The target was an N-acetyltransferase domain-containing protein from Streptomyces.

Target sequence: MTAMQTRHARPDDAAAVAGVHVRSWQVAFSGLVPQHYLDAMTPSREEPAWKTRIAAARWPALGVLVAETEAGIVGFAGFGPSEGIPAIAETGTLYAEPEVWGTGIGKQLMLATMATLERADYTQASNC

Starting nanobody, numbered sequentially along the chain: EVQLVESGGGLVQAGGSLRLSCVASGIPLFFNRVAWYRQPPGNERDWVATILLDRTNYADSVKGRFTVSRDNAKNTLYLQMNSLEPEDTATYYCWDGIYYIWGQGTLVTVSS

A model of the two together, with the target as the first chain:
């Protein structure tokens, strides 16, 4: 297994994050959502939105973590305050490249997210 | 480009109803956490309602009067606003919880 590290996303990671998101969706939801919606998803269309979200981070309470190997970014996890209940963290944004599914990278990203949120002033965390 | 576009705002008398729409382009909304916010004139943006899958949550000030819903076939989020009060006057914004992106807003004015 190539070594994997988690780290804070930087705005320059936006293209890689968008790529992971689009490829993960296209595999996970093939046959489950109308194909024209999946066809409309491209990394270049998403990249500006990811750059803005990553740049708006306020660590440790709000941000995006990336999972990085020597091959590049293979996963990411986003988190921040819940709407209307700012004392509760929301952790439902976690994606990885399809070829690393089942290798434990998703669990490692979730553990790193929870470790980060322990340093914030939240009273609890919820996902999906 | 990834965009959210709100519509359906306007002028309405107190006690009236409006239905706001938020159409997403470049992104599917199907499984995203999506929400409505509002910004009253001269004030900060306030959370109104959130929908995730079949679960909905509302700010106390709108419970029982507002209903959030989603039409996945049209990639559209709705806010049905009933029993409107002058205090509901605001620009209403759609928000997506994956990308943390905002629409440009639609103005709702509730007159006495």

All structures and binding effects described here were inferred by computation rather than observed.

The first candidate carried G26W and P28G in the binder's CDR1, where G26 grazed target R45 and P28 packed against target W25 and M41. The predicted verdict on binding was much worse than for the starting design. W26 reached target A49, but G28 made no steady contact, and binder R33 and W47 lost packing around the target's acidic E83 and E90. Removing the rigid proline may have loosened the loop.

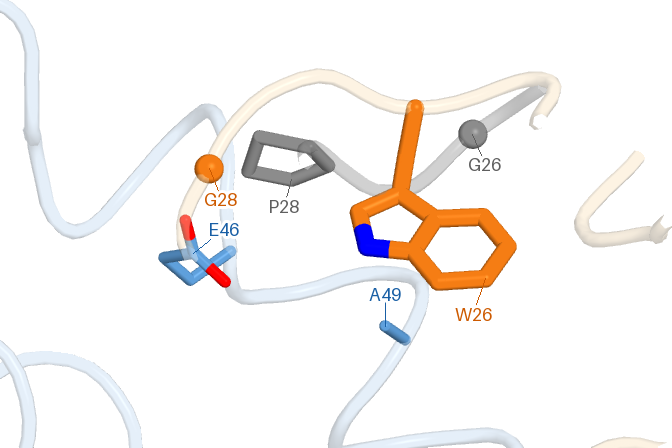
G26W and P28G near target E46 and A49, with the old binder laid onto the new pose (old side chains gray, new ones orange, target residues blue). These views use one predicted model apiece and draw its polar contacts as dashes; the discussion ignores those that don't recur across predictions.

The next candidate combined P28T, F31P, V34M and I98F. Binder F31 had rested on target F29 and V33, V34 had no steady partner, and I98, in CDR3, packed on target W50 while its backbone hydrogen-bonded to R53. Predicted affinity turned out lower. F98 spread across target H21, W25, W50, T93 and Y95, but the backbone bond disappeared, and T28 and P31 gave up their predecessors' packing. The added aromatic contact apparently did not compensate.

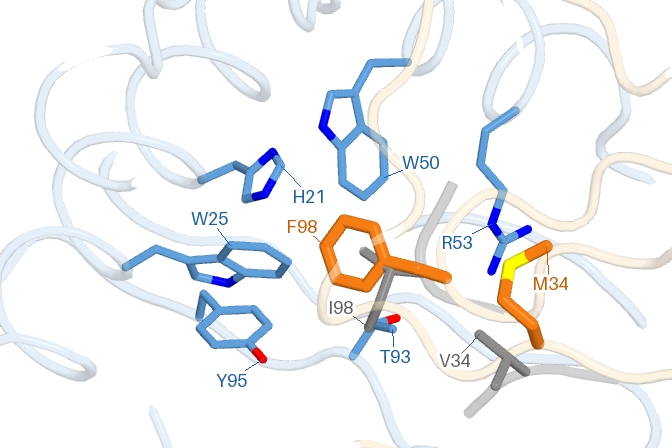
I98F and V34M, with target H21, W25, W50 and R53.

P28M, F30W, R33Y and Y99K followed. Binder F30 had lain on target V33, P34 and Y37, and R33 formed salt bridges with target E83 and E90. Binder Y99 packed on target H21, E46, A49 and W50, hydrogen-bonding to E46. The set greatly weakened predicted binding. No reliable pose emerged, plausibly because both charge pairing and ring packing were disturbed.

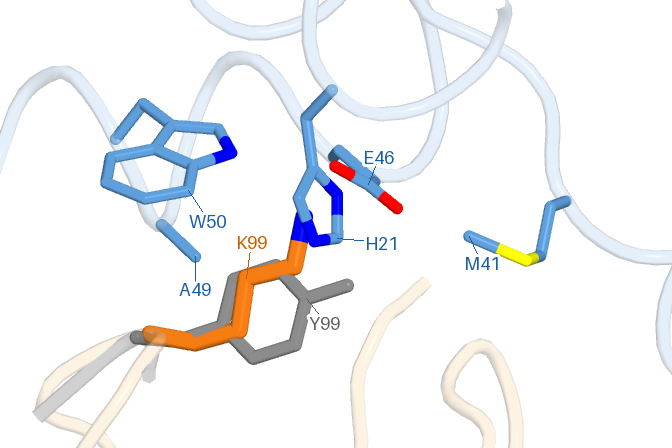
Y99K laid onto the earlier design's pose, near target H21, E46 and W50.

G26N, T50Q, I98W and Y99G altered both CDR3 contacts with target W50, as well as the CDR2 threonine that hydrogen-bonded to target E83. The computed verdict was far worse, and the binder could not be placed with confidence. Glycine offered nothing in place of the tyrosine ring, a likely contributor.

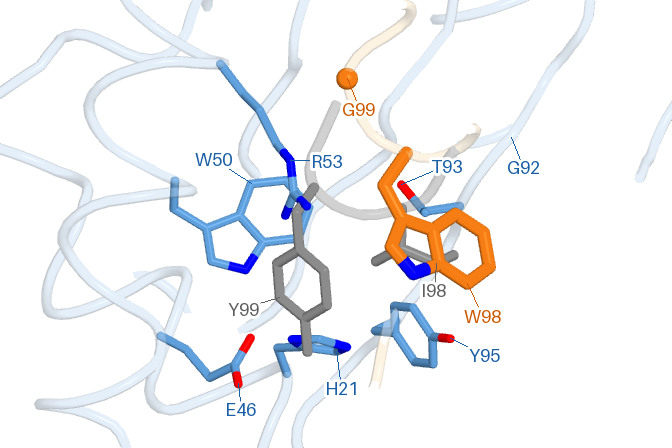
I98W and Y99G, with target H21, E46, W50 and R53.

Another candidate joined F30M, A35D, L52R and I98W. Binder F30 and I98 held the contacts already described, whereas A35 had no steady partner and L52 only brushed target C128. Modelled affinity came out much lower, with no dependable pose. Besides reshaping two packing residues, the set put an aspartate at a usually buried position, which may have been costly.

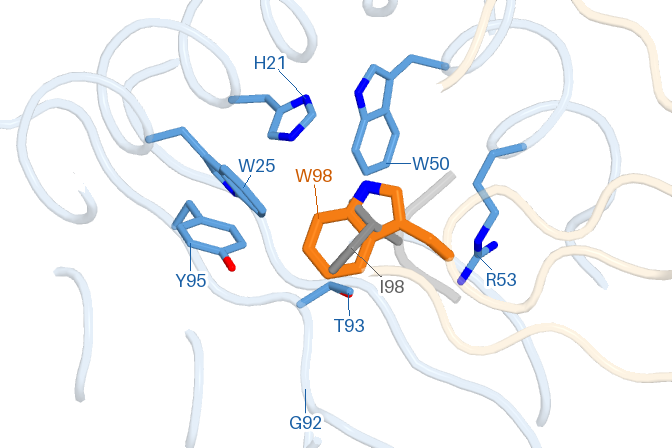
I98W among target H21, W25, W50 and Y95.

N32S and Y100K changed a binder asparagine that skimmed target W25 and a tyrosine that packed on target R53 and L62. The pair was predicted to weaken binding severely, and the pose was uncertain. Lysine would have set a positive charge beside the arginine while removing a flat packing surface.

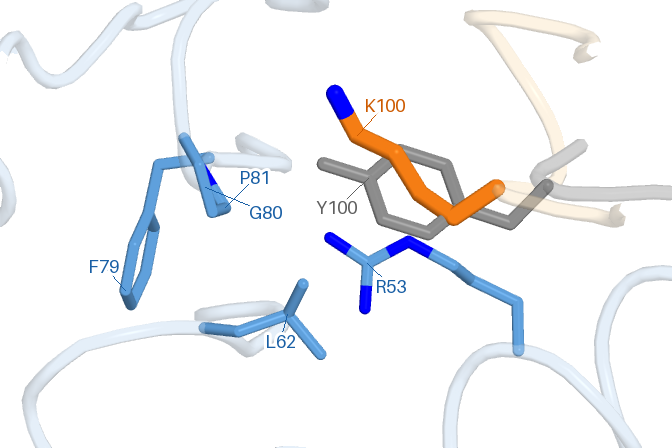
Y100K near target R53 and L62.

F31G, A35L, I98V and Y99F trimmed the binder side chains facing target F29, V33 and W50, and enlarged the noncontacting A35. The predicted verdict was worse. G31 only grazed the target, and V98 packed on target H21 and W50 without the backbone bond to R53. F99 kept the tyrosine's packing but could not hydrogen-bond to target E46. Lost CDR1 packing and lost polar contacts probably both mattered.

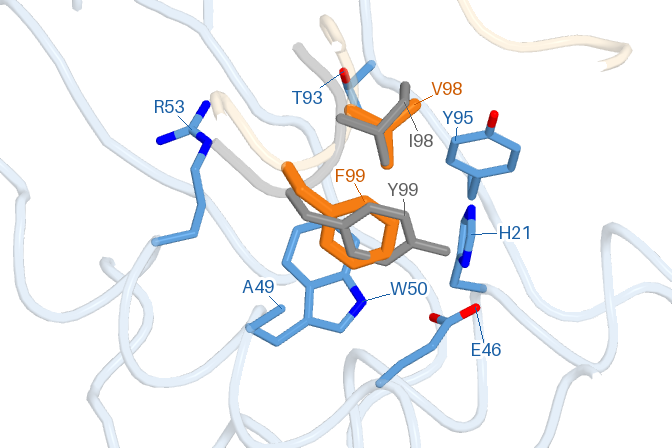
Y99F and I98V, with target H21, E46, W50 and R53.

G26A and T50V were modest changes to the glycine near target R45 and the threonine bonded to target E83. Computed affinity proved far lower. A26 merely brushed target M41, V50 had no steady contact, and binder F30 and R33 lost packing on target Y37 and E83, respectively. Valine matches threonine's shape but lacks its hydroxyl, so it probably suited the acidic patch less well.

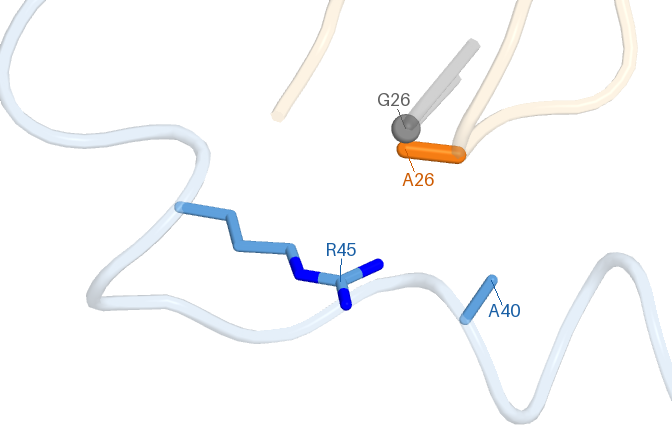
G26A near target A40 and R45.

I98R and Y99D placed charges at the two binder positions that packed on target W50. They sharply weakened predicted binding and left no credible pose. Electrostatics offered a likely reason, since the arginine would have lain near target R53 and the aspartate near target E46.

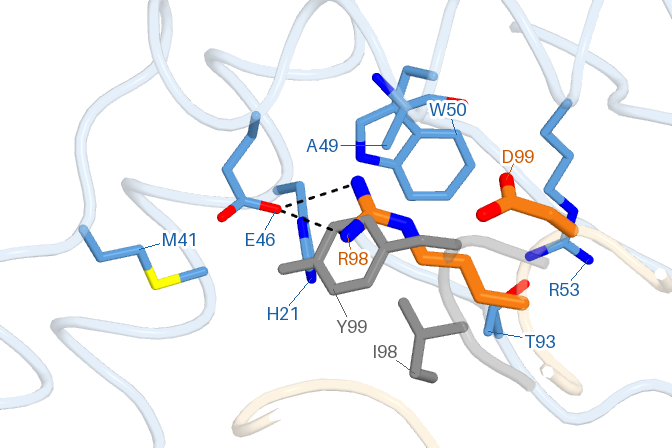
I98R and Y99D, with target E46, W50 and R53.

P28T, V34M, D54G and I98P replaced the binder's contacts with target W25, M41 and W50, along with V34 and D54, which had no steady partners. The modelled verdict was much worse, and the pose was unresolved. Proline restricts the backbone and has no amide hydrogen, so it may have disrupted the CDR3 approach to target R53.

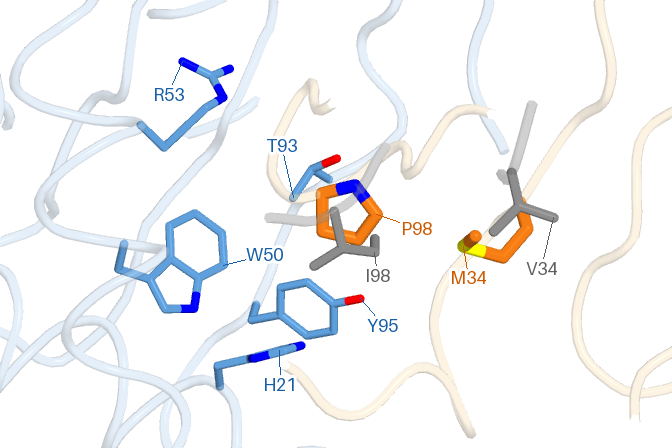
I98P and V34M, with target H21, W50 and R53.

G26S and F31L revisited the binder glycine near target R45 and the phenylalanine on target F29 and V33. Predicted affinity turned out higher, and this candidate replaced the starting design as the running best. S26 lightly touched target Y37, A40, M41 and R45, while L31 packed on target W25 and F29. Binder I27 took over from P28 against target M41. Leucine seemed to fit the aromatic patch well, although neither substitution was tested alone.

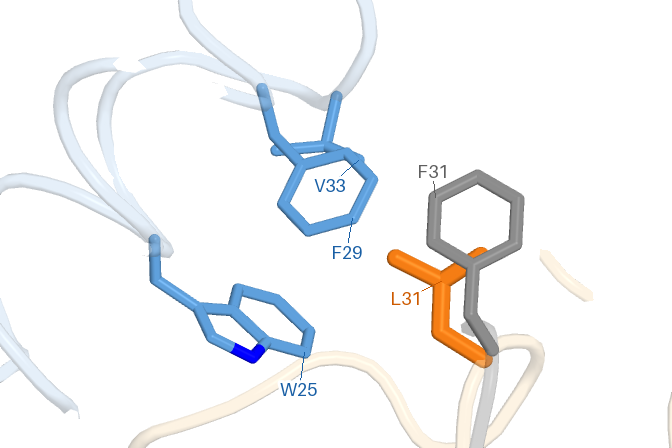
F31L beside target W25, F29 and V33.

F30W, T50Y, Y99T and Y100Q were made on that design. There, binder F30 packed on target V33, T50 only grazed target E83, and the two tyrosines retained their original contacts. The set greatly weakened computed binding, with no trustworthy pose. Smaller polar residues probably could not cover target W50 and L62 as the rings had.

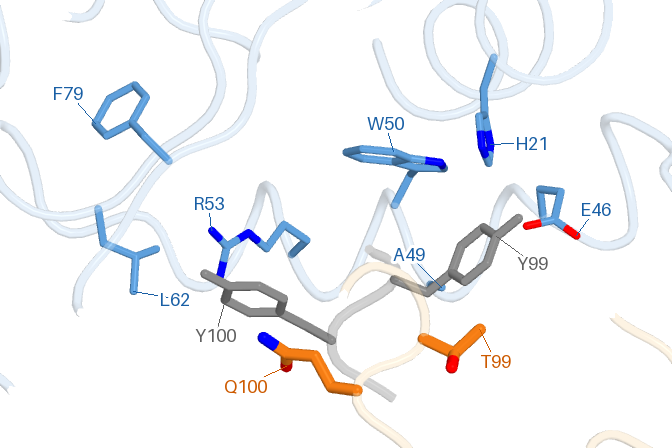
Y99T and Y100Q, with target E46, W50, R53 and L62.

R33T, A35V, L52I and I98L came next. Binder R33 still paired with target E83 and E90, and I98 packed on target H21 and W50, while A35 and L52 made little or no contact. The predicted verdict was far worse than for the running best, and no pose was convincing. Three substitutions were conservative, making the lost salt bridges the most plausible cause.

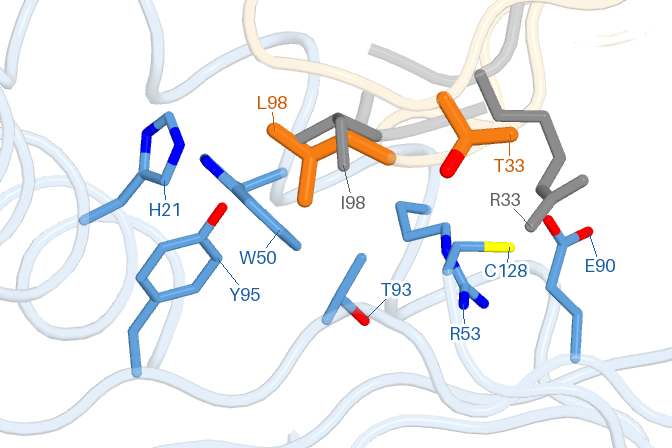
I98L and R33T, with target W50, R53 and E90.

S26Y, L31Y, N32D and Y100F were then combined. Binder S26 lightly touched the target around R45, L31 packed on target W25 and F29, N32 skimmed target W25, and Y100 lay on target R53 and L62. Modelled affinity was higher, and the candidate became the running best. Y26 packed on target R45, perhaps through a cation–π interaction, and Y31 covered target W25, F29 and V33 together. Binder V2, P28 and F30 also gained packing. The broader coverage probably helped, whereas D32 and F100 kept their predecessors' contacts and had no evident role in the gain.

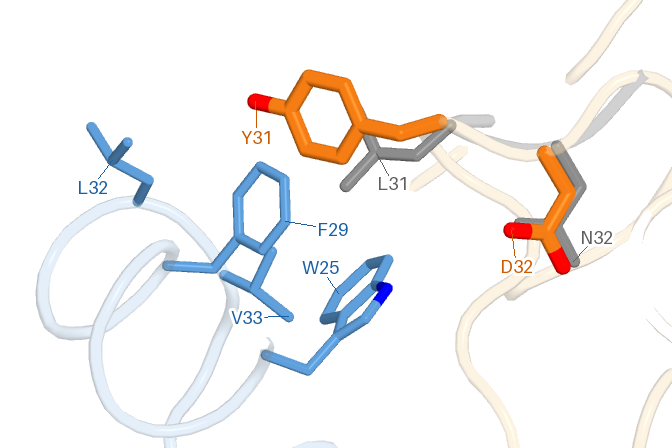
L31Y and N32D, with target W25, F29, L32 and V33.

F30L and Y99D, made on this running best, removed the binder rings lying on target V33, P34 and Y37 and on target H21, E46, A49 and W50. The pair was expected to weaken binding greatly, and it yielded no reliable pose. Aspartate again faced target E46, suggesting repulsion on top of lost packing.

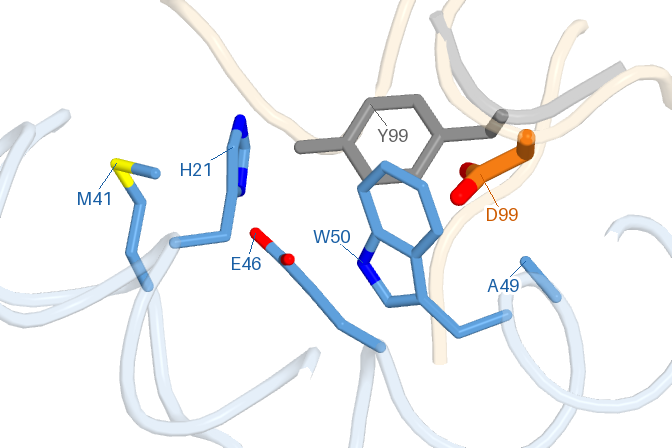
Y99D laid onto the earlier design's pose, near target H21, E46 and W50.

Y26F, Y31F, I98V and Y99F removed three hydroxyls and a methyl group from binder residues facing target R45, the W25 patch and W50. The computed verdict was worse. All four kept their packing partners, and V98 retained the backbone bond to target R53, but F99 lost the hydrogen bond to target E46. That loss was the likeliest explanation, though Y99F was never tested alone.

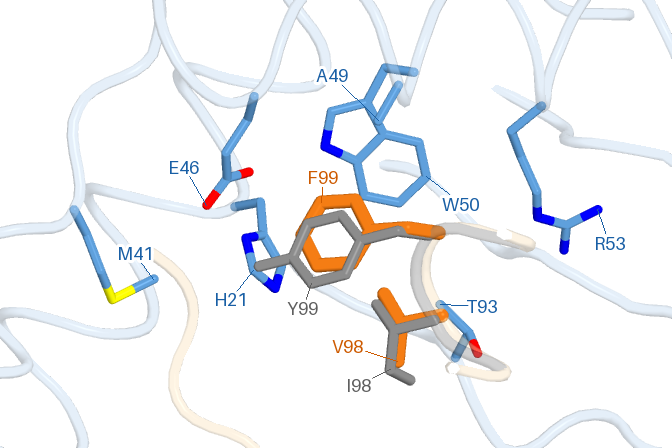
Y99F and I98V, with target H21, E46, W50 and R53.

The best design overall was therefore the candidate made with S26Y, L31Y, N32D and Y100F. It differed from the start by G26Y, F31Y, N32D and Y100F, and was predicted to bind far better, with a confidently modelled interface.

Its sequence was: EVQLVESGGGLVQAGGSLRLSCVASYIPLFYDRVAWYRQPPGNERDWVATILLDRTNYADSVKGRFTVSRDNAKNTLYLQMNSLEPEDTATYYCWDGIYFIWGQGTLVTVSS

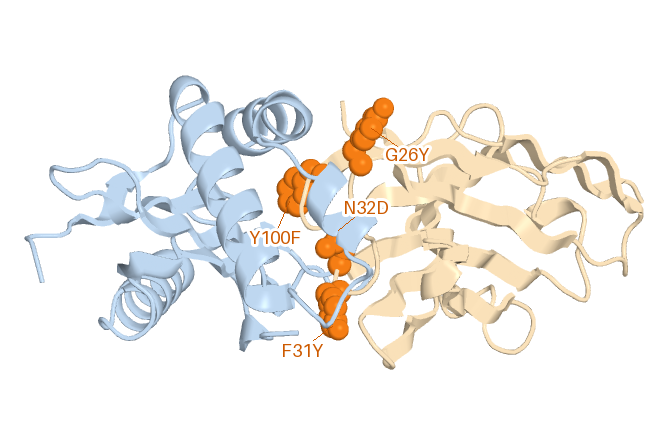
The whole final complex, with the target pale blue, the binder pale orange and the side chains that differ from the start as orange spheres.

Taken together, the predictions favored a binder that covered two largely hydrophobic patches and complemented an acidic one. In CDR1, they favored P28, F30 and a large hydrophobic or aromatic residue at 31 against target W25, F29, V33, P34, Y37 and M41, with tyrosine at 26 on target R45. In CDR3, they favored isoleucine at 98 on target W50, tyrosine at 99 to pack there and hydrogen-bond to target E46, and an aromatic ring at 100 over target R53 and L62. Target E83 and E90 were best matched by arginine at binder position 33, with a small hydroxyl-bearing residue at 50.

The changes to avoid, on these predictions, were charges at binder positions 98 to 100, glycine or proline at 31, and replacement of P28, F30, R33, T50, I98 or Y99. Because every candidate carried several substitutions, these preferences remained inferences from combinations.